Scientist: What is the target, and where does the binder sit on it?

Colleague: It is a fimbrial operon regulator from the bacterium Xenorhabdus, and the sequence we have may be only one domain of it. The site combines the start of the chain (Met1, Asn2, Asn4, Leu5), a middle stretch from Gln47 to Phe54, and a later stretch from Leu64 to Gly76. That last stretch holds Glu65, Phe68, Cys71, Phe72, Tyr74 and Phe75.

Scientist: Here are the two chains we start from.

Target sequence: MNKNLSIAIGNRIRMRRRVLKLSMLSLSKSIGVSQPQLLRCEKGVRQISAAQLFRIAIVLDTPLEWFFTDCFLYFGDVAIPKKTIKNECMH

Starting binder sequence: QKKEEERSKLKEELREMLRSLREFAKELEEMMAKEKDKGSDEVKELKSAVKFLKKIMKEIKKAIKKQ

Backbone model:
């Protein structure tokens, strides 16, 4: 998987998890991975599968496409409409 | 020239991103194909995500052409 895509997805996982006040331990248990594996996914160093991300989307009650919203931040001149959800900002 | 090298690197990064999104969309489509209830909330979420990924891929293809 492209490194920038992995970073964008991972950042969105961390963002949503923190907004919902879920610990890494709690989320990792809910999706069937170890806490170190989840940390690596959130940092974008570990590739996340489509099945794993779909589980995360269900647990976080978040549309799956939301996790891809920032994939083009690294391409400056690519005009892609942003996807937003009606959610609280991070604390 | 540095300008040509930078444009070539951007084009390569865009192509890599496009490949990754195609693979992800293919995996989501395979998950949809395995679902028995085609009207389920799960299938609806998978369809919405594939649609969004295809929009992103279309824009990346446009950006590659401009390089």

Colleague: The binder is a minibinder that contacts the target through two helices. In helix 1, Met17, Leu21, Phe24 and Leu28 face the target, with Glu13, Glu16, Ser20 and Glu27 among them. In helix 2, Leu46, Ser48, Phe52, Leu53 and Ile56 do the same. The structures are computed, and so are the effects: each one rests on how a structure prediction model scores the interface, not on a measurement.

Scientist: The first trial makes one replacement in helix 2 of the binder, Ile60 to Ala. What happens?

Colleague: It is computed to be favorable, so Ala60 joins the working design. Ile60 has no steady contact with the target, whereas Ala60 rests against the target's Phe75. Elsewhere, the binder's Glu13 gains a hydrogen bond to Asn2, Met17 reaches Tyr74 and Ile56 reaches Phe68. Perhaps the smaller side chain lets the two surfaces sit closer.

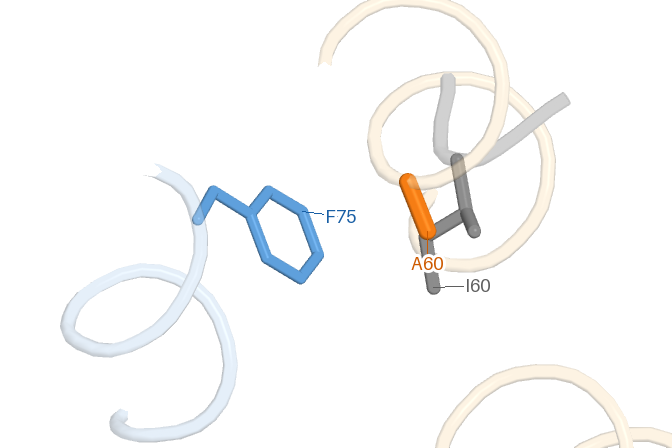
Close-up of Ile60 to Ala, with the old side chain in gray, the new one in orange and the target's Phe75 in blue. Throughout, dashed lines are the polar contacts of just the one model drawn; the discussion ignores those that don't recur across predictions.

Scientist: Next come two replacements in helix 1, Glu13 to Met and Glu27 to Ile. How do they fare together?

Colleague: The pair is computed to be strongly unfavorable, and the working design stays as it is. There, Glu13 hydrogen-bonds to the target's Asn2 and Asn4, while Glu27 lies against Ala50 and hydrogen-bonds to its backbone. With both replaced, the model no longer places the binder with confidence, so there are no new contacts to read. Neither Met nor Ile has a charged group to replace those hydrogen bonds, which may matter, but the trial cannot say which replacement costs more.

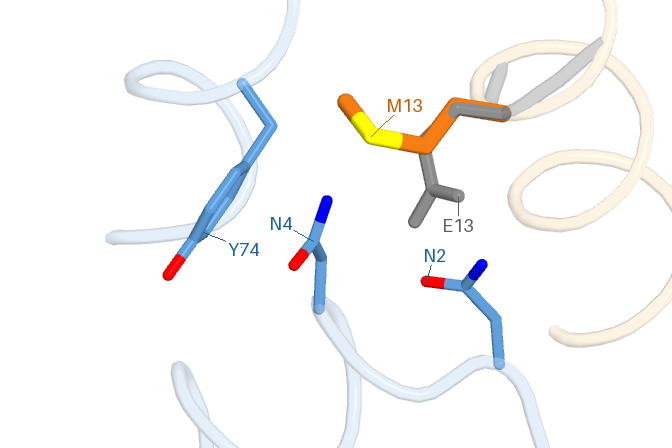
Close-up of Glu13 to Met, laid onto the earlier design's pose, with the target's Asn2, Asn4 and Tyr74.

Scientist: Another helix 1 pair: Glu16 to Leu with Glu27 to Met. What do the predictions say?

Colleague: Strongly unfavorable again, by computation, and neither replacement is kept. In the working design Glu16 touches Asn2 and hydrogen-bonds to it, and Glu27 has its contact and hydrogen bond at Ala50. The new pair also leaves the model without a trustworthy placement. Losing two polar partners at once is a plausible reason, though the effect can't be divided between them.

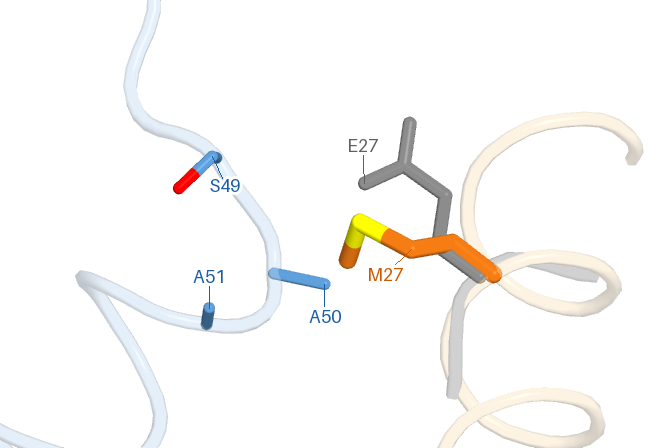
Close-up of Glu27 to Met, laid onto the earlier design's pose, with the target's Ser49, Ala50 and Ala51.

Scientist: Now a single replacement in helix 1, near the start of the target chain: Ser20 to Lys. Does it help?

Colleague: No, it is computed to be strongly unfavorable, and Ser20 stays. Ser20 touches Met1 and hydrogen-bonds to the backbone of Asn2. Lys20 keeps that hydrogen bond but loses Met1. Around it, Glu13 and Glu16 lose their hydrogen bonds to Asn2, and Phe24 lets go of Met1. One inference is that the added positive charge finds no partner on this part of the target.

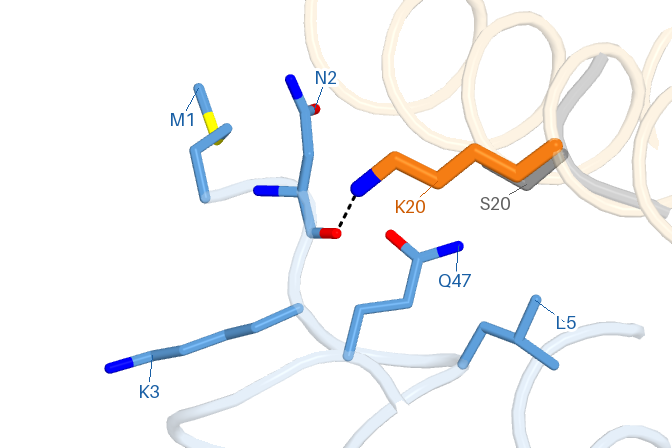
Close-up of Ser20 to Lys, with the target's Met1, Asn2, Lys3, Leu5 and Gln47.

Scientist: In helix 2, what does Leu46 to Val do?

Colleague: It is computed to be neutral, so the working design keeps Leu46. Both side chains rest on the target's Phe54. Ala49 gains contact with Glu65, while Glu13 loses its hydrogen bond to Asn2. Val is smaller than Leu but just as nonpolar, which may be enough here.

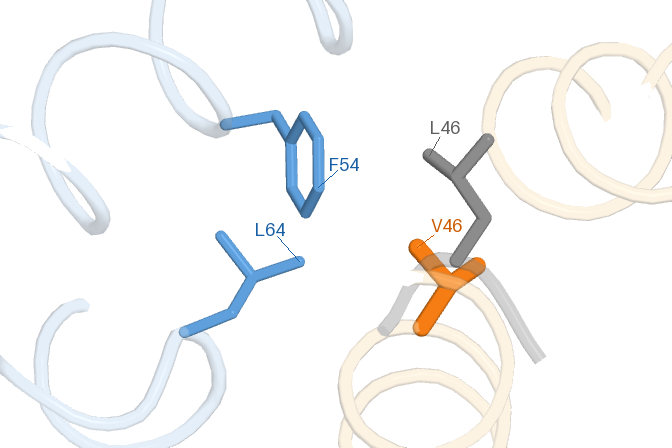
Close-up of Leu46 to Val, with the target's Phe54 and Leu64.

Scientist: Back to helix 1 for two replacements, Leu14 to Ile and Phe24 to Ala. What is the result?

Colleague: Together they are computed to be strongly unfavorable, and both are dropped. Position 14 keeps its contact with Phe75 as Ile. Phe24 is a broad contact, touching Met1, Ser49, Ala50, Leu53 and Phe68, and Ala24 retains only a trace of Ala50. Glu13 also loses its hydrogen bond to Asn2, and Met31 its contact with Ala50. The loss of a large aromatic side chain is the likelier cause, but the two replacements are not tested apart.

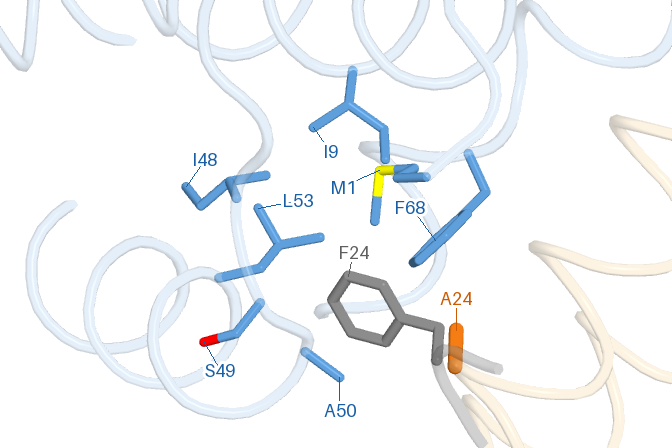
Close-up of Phe24 to Ala, with the target's Met1, Ile9, Ile48, Ser49, Ala50, Leu53 and Phe68.

Scientist: What about Ile56 to Leu, in helix 2?

Colleague: This one is computed to be unfavorable, and Ile56 remains. In the working design Ile56 touches four target residues: Phe68, Cys71, Phe72 and Phe75. Leu56 holds on to Phe68 and Phe72 only. Leu is as large and as nonpolar as Ile, so the difference probably lies in how its shape fills the space.

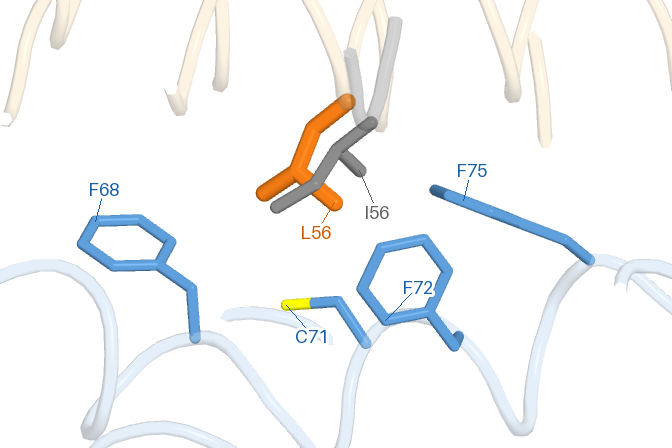
Close-up of Ile56 to Leu, with the target's Phe68, Cys71, Phe72 and Phe75.

Scientist: The next trial pairs Leu21 to Met in helix 1 with Ala63 to Leu near the end of helix 2. How does that turn out?

Colleague: The pair is computed to be unfavorable, so neither is carried forward. Leu21 sits on Leu5 and Phe68, while Met21 keeps Leu5 and trades Phe68 for Cys71. Ala63 sits on Phe75, and Leu63 moves to Phe72. Met17 loses Asn4 and Tyr74, although it gains Phe72, as does Ala60. The larger side chain at 63 may shift the helices, but this trial alone can't separate the two effects.

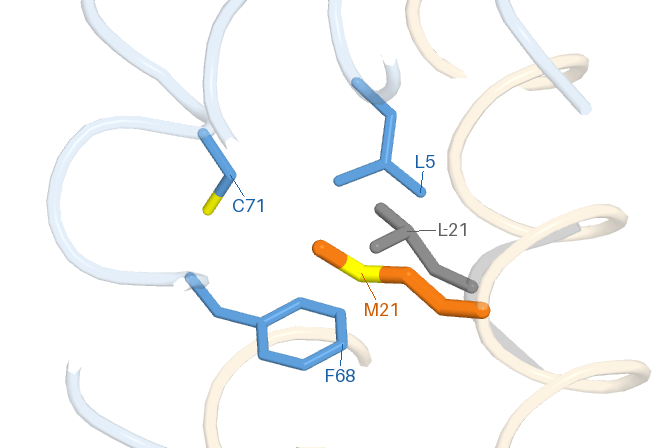
Close-up of Leu21 to Met, with the target's Leu5, Phe68 and Cys71.

Scientist: Position 56 returns, this time as Ile56 to Met. Is it any different from Leu?

Colleague: It too is computed to be unfavorable, and Ile56 stays. Met56 keeps Phe68, Cys71 and Phe72 but gives up Phe75. Like Leu56, it is nonpolar and makes fewer contacts than Ile56, so nonpolar character alone does not seem to be enough.

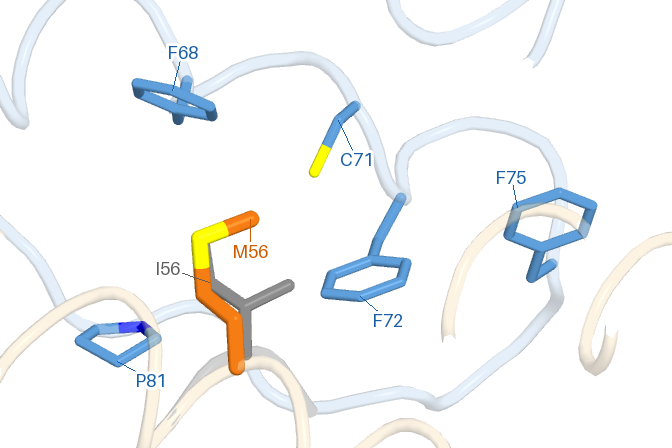
Close-up of Ile56 to Met, with the target's Phe68, Cys71, Phe72, Phe75 and Pro81.

Scientist: Two replacements in helix 2 follow, Ser48 to Arg and Leu53 to Ile. What do they do?

Colleague: As a pair they are computed to be favorable, and both enter the working design. Ser48 hydrogen-bonds to the target's Glu65, and Arg48 forms a salt bridge with it. Position 53 rests on Phe68 before and after. Ala49 also gains contact with Glu65. A positive charge facing a negative one is a reasonable explanation, but the trial does not isolate it from the change at 53.

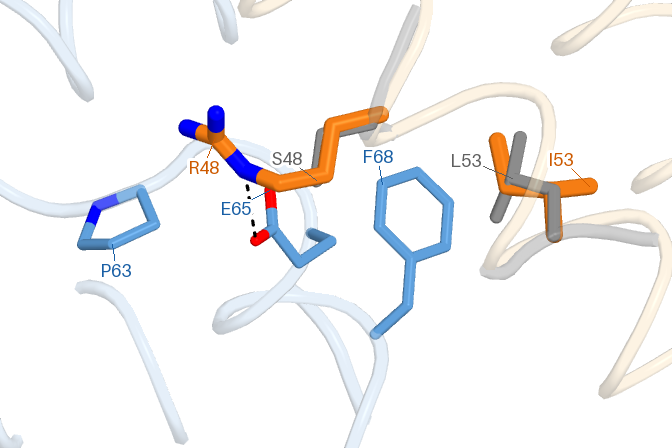
Close-up of Ser48 to Arg and Leu53 to Ile, with the target's Pro63, Glu65 and Phe68.

Scientist: From that design, one trial makes four replacements: Glu13 to Gly, Ser20 to Gln and Leu28 to Phe in helix 1, and Glu45 to Ile in helix 2. What is the effect?

Colleague: The set is computed to be favorable, and all four are carried forward. Gln20 keeps the hydrogen bond to the backbone of Asn2, adds one to Gln47 and touches Leu5, though it leaves Met1. Phe28 keeps Ala50 and Leu64 and adds Phe68. Glu45 hardly contacts Phe54, whereas Ile45 rests on both Phe54 and Leu64. Against that, Gly13 gives up a hydrogen bond to Asn4, and Glu16 loses its own to Asn2. The added nonpolar contact probably helps, but no single replacement can take the credit.

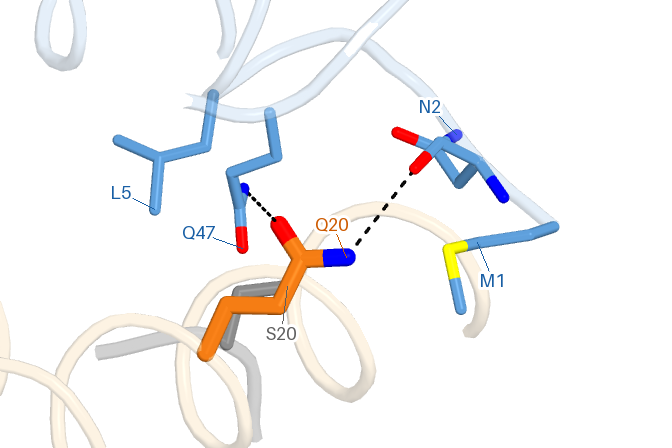
Close-up of Ser20 to Gln, with the target's Met1, Asn2, Leu5 and Gln47.

Scientist: Now Leu10 to Trp, early in helix 1, with Ala63 to Phe in helix 2. What do they bring?

Colleague: Together they are computed to be unfavorable, and the working design is unchanged. Leu10 touches Phe75 and Gly76, but Trp10 moves to Val78. Ala63 also leaves Phe75, and Phe63 lands on Ile80 and Pro81. Ile56 loses Phe68 and Cys71 as well. The likely trouble is bulk: two large aromatic side chains may not fit where smaller ones did.

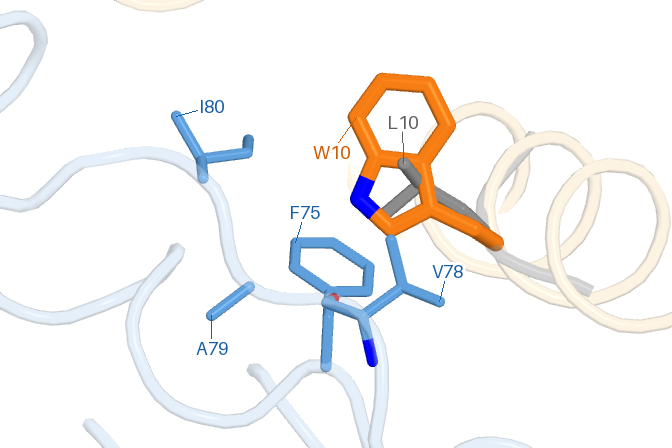
Close-up of Leu10 to Trp, the old binder laid onto the new pose, with the target's Phe75, Val78, Ala79 and Ile80.

Scientist: What about Leu14 to Asp in helix 1, together with Arg48 to Leu in helix 2?

Colleague: That pair is computed to be unfavorable, and neither is kept. Asp14 still touches Phe75, but Leu10, Glu59 and Ala63 all lose that residue. Leu48 has no salt bridge and scarcely meets Glu65. A charged side chain against an aromatic one is a poor match, which may count against Asp14, but here the two changes are tied together.

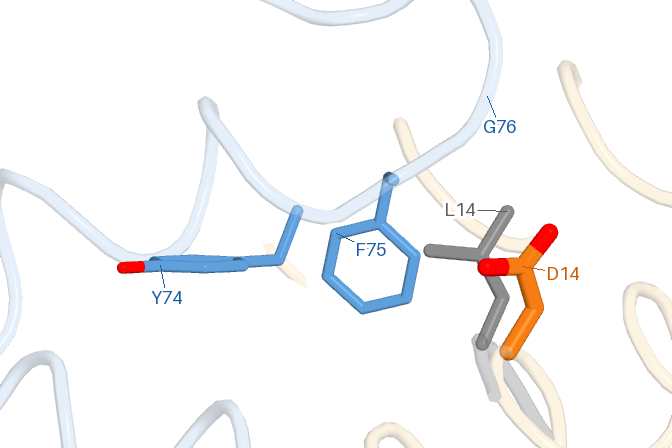
Close-up of Leu14 to Asp, with the target's Tyr74, Phe75 and Gly76.

Scientist: Phe24 comes up again in helix 1, alone this time, as Phe24 to Leu. What changes?

Colleague: Very little: it is computed to be neutral, and Phe24 stays. Phe24 now touches Leu5, Ile9, Gln47, Ala50 and Phe68, while Leu24 keeps just Ala50 and Phe68. Gln20 loses its hydrogen bond to Gln47, but Met31 gains Ala50. Leu is still large and nonpolar, which may be what the position needs most.

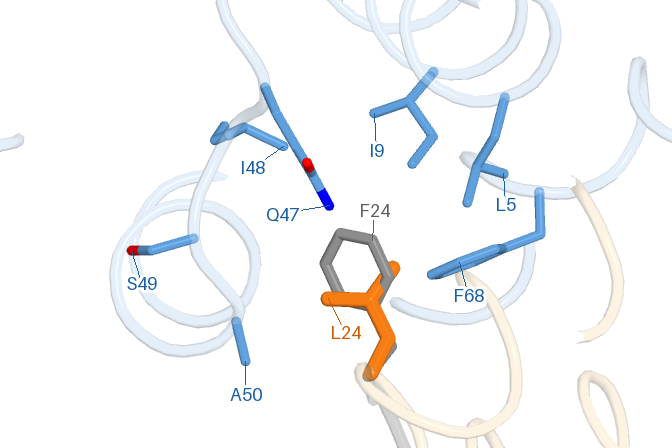
Close-up of Phe24 to Leu, with the target's Leu5, Ile9, Gln47, Ile48, Ser49, Ala50 and Phe68.

Scientist: Leu21 to Met was paired with another change before. What does it do alone, in the current working design?

Colleague: On its own it is computed to be unfavorable, so Leu21 remains. Met21 again keeps Leu5 and swaps Phe68 for Cys71. Met17 loses Tyr74, and both Glu59 and Ala63 lose Phe75. The replacement is therefore costly without any change at 63, perhaps because Met's longer, more flexible side chain suits this spot less well.

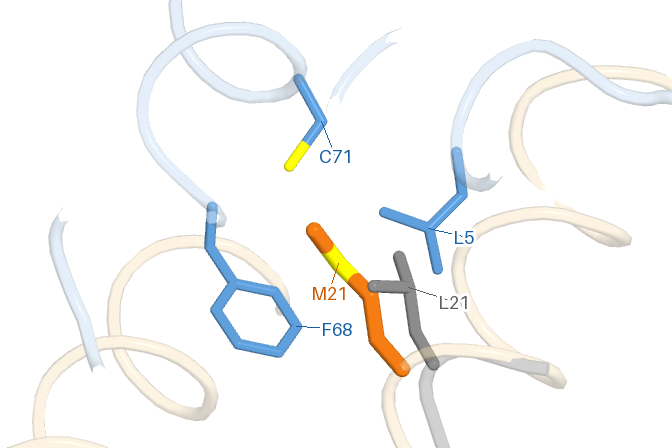
Close-up of Leu21 to Met, with the target's Leu5, Phe68 and Cys71.

Scientist: Two helix 2 positions are revisited together: Arg48 to Leu and Ile53 to Val. What follows?

Colleague: The pair is computed to be neutral, and the working design keeps Arg48 and Ile53. Leu48 gives up the salt bridge and has only a faint contact with Glu65, while Val53 still rests on Phe68. So the salt bridge may add little in this design. It also makes Asp14 the likelier source of the earlier loss, when it was paired with Leu48.

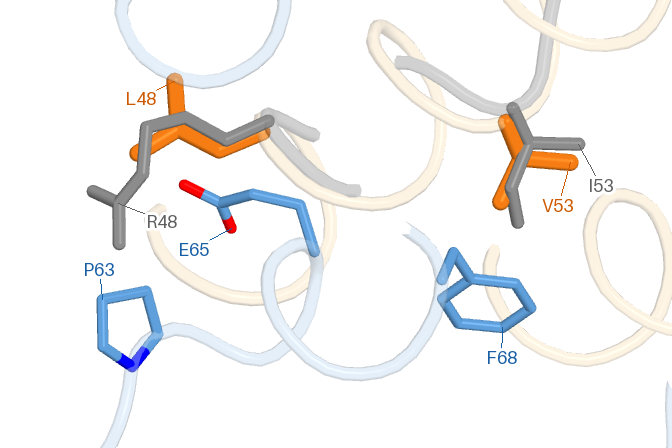
Close-up of Ile53 to Val and Arg48 to Leu, with the target's Pro63, Glu65 and Phe68.

Scientist: Another trial makes four replacements: Phe24 to Tyr in helix 1, and Glu42 to Asn, Ile56 to Lys and Glu59 to Arg in helix 2. Where does that land?

Colleague: Taken together, they are computed to be neutral, and none is carried forward. Tyr24 keeps most of Phe24's contacts, loses Gln47 and hydrogen-bonds to the backbone of Ile48. Asn42 stays on Phe54. Lys56 gives up Phe68 but hydrogen-bonds to the backbone of Thr69, and Arg59 keeps Phe72 while losing Phe75. Gains and losses may cancel, so a cost at any one position could be hidden.

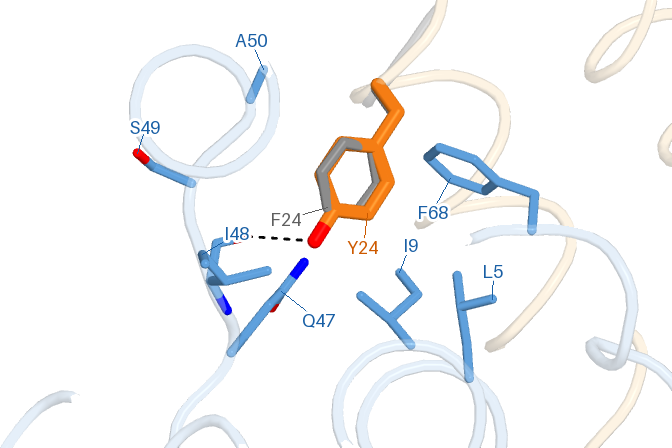
Close-up of Phe24 to Tyr, with the target's Leu5, Ile9, Gln47, Ile48, Ser49, Ala50 and Phe68.

Scientist: And Glu27 to Gln in helix 1 with Phe52 to His in helix 2?

Colleague: Also computed to be neutral, and the working design stands. Gln27 rests on Ala50 just as Glu27 does. Phe52 touches Glu65, Phe68, Thr69 and Phe72, but His52 keeps only Glu65. The contacts do not explain why so large a loss at 52 shows no net cost.

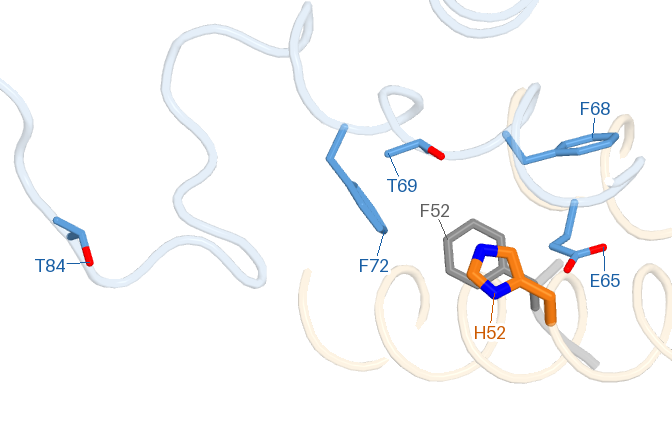
Close-up of Phe52 to His, with the target's Glu65, Phe68, Thr69, Phe72 and Thr84.

Scientist: Last, two replacements in helix 1: Met17 to Pro and Glu27 to Gly. How do they do?

Colleague: They are computed to be strongly unfavorable, and both are rejected. Met17 spans Asn4, Leu5, Cys71 and Tyr74, whereas Pro17 touches only Phe75. Gly27 has almost no contact with Ala50, and Leu10, Glu59 and Ala63 all lose Phe75. Proline fits poorly within a helix, a likely cause, though Gly27 may contribute.

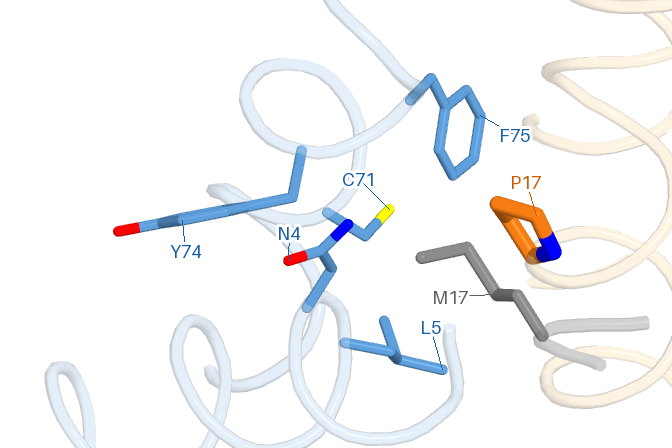
Close-up of Met17 to Pro, with the target's Asn4, Leu5, Cys71, Tyr74 and Phe75.

Scientist: So which design comes out best overall?

Colleague: The one with Gly13, Gln20, Phe28, Ile45, Arg48, Ile53 and Ala60. It is computed to be far more favorable than the starting design, and its interface is predicted with confidence. Whether it really binds is unknown.

Final binder sequence: QKKEEERSKLKEGLREMLRQLREFAKEFEEMMAKEKDKGSDEVKILKRAVKFIKKIMKEAKKAIKKQ

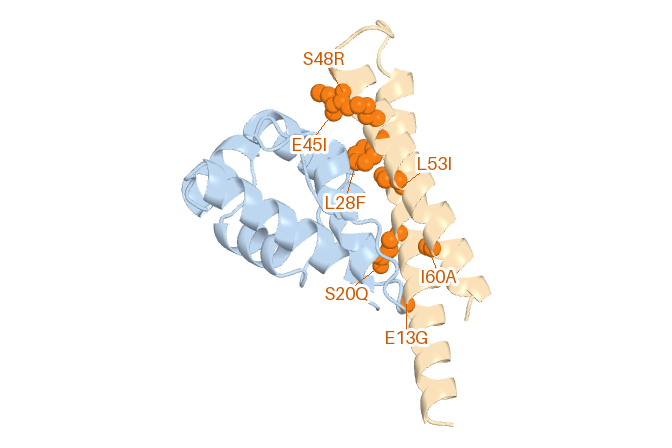
The whole final complex, with the target in pale blue, the binder in pale orange and the side chains that differ from the start as orange spheres.

Scientist: What does this target want from a binder?

Colleague: The predictions favor a nonpolar core on helix 1. Leu21 is the clearest case, since Met is unfavorable there even alone. Position 24 accepts Phe or Leu, and Tyr within a larger set, while Ala appears only in a strongly unfavorable pair. Met17 makes broad contacts, and Pro there is best avoided.

On helix 2, Ile56 is preferred over Leu or Met, though Lys passes within a neutral set. Positions 46 and 53 need only a modest nonpolar side chain on Phe54 and Phe68. Near Phe75, small Ala60 is favorable, and Ala63 looks safer than Leu or Phe, which were tested only in pairs.

Polar positions need more care. At 20, uncharged Gln belongs to a favorable set, while Lys is strongly unfavorable. At 27, Glu or Gln seems suitable; Ile, Met and Gly all occur in strongly unfavorable pairs. Arg48 matches the charge of Glu65, but it does not appear essential. Above all, avoid putting a charge where it has no partner, or bulk where a small side chain already fits.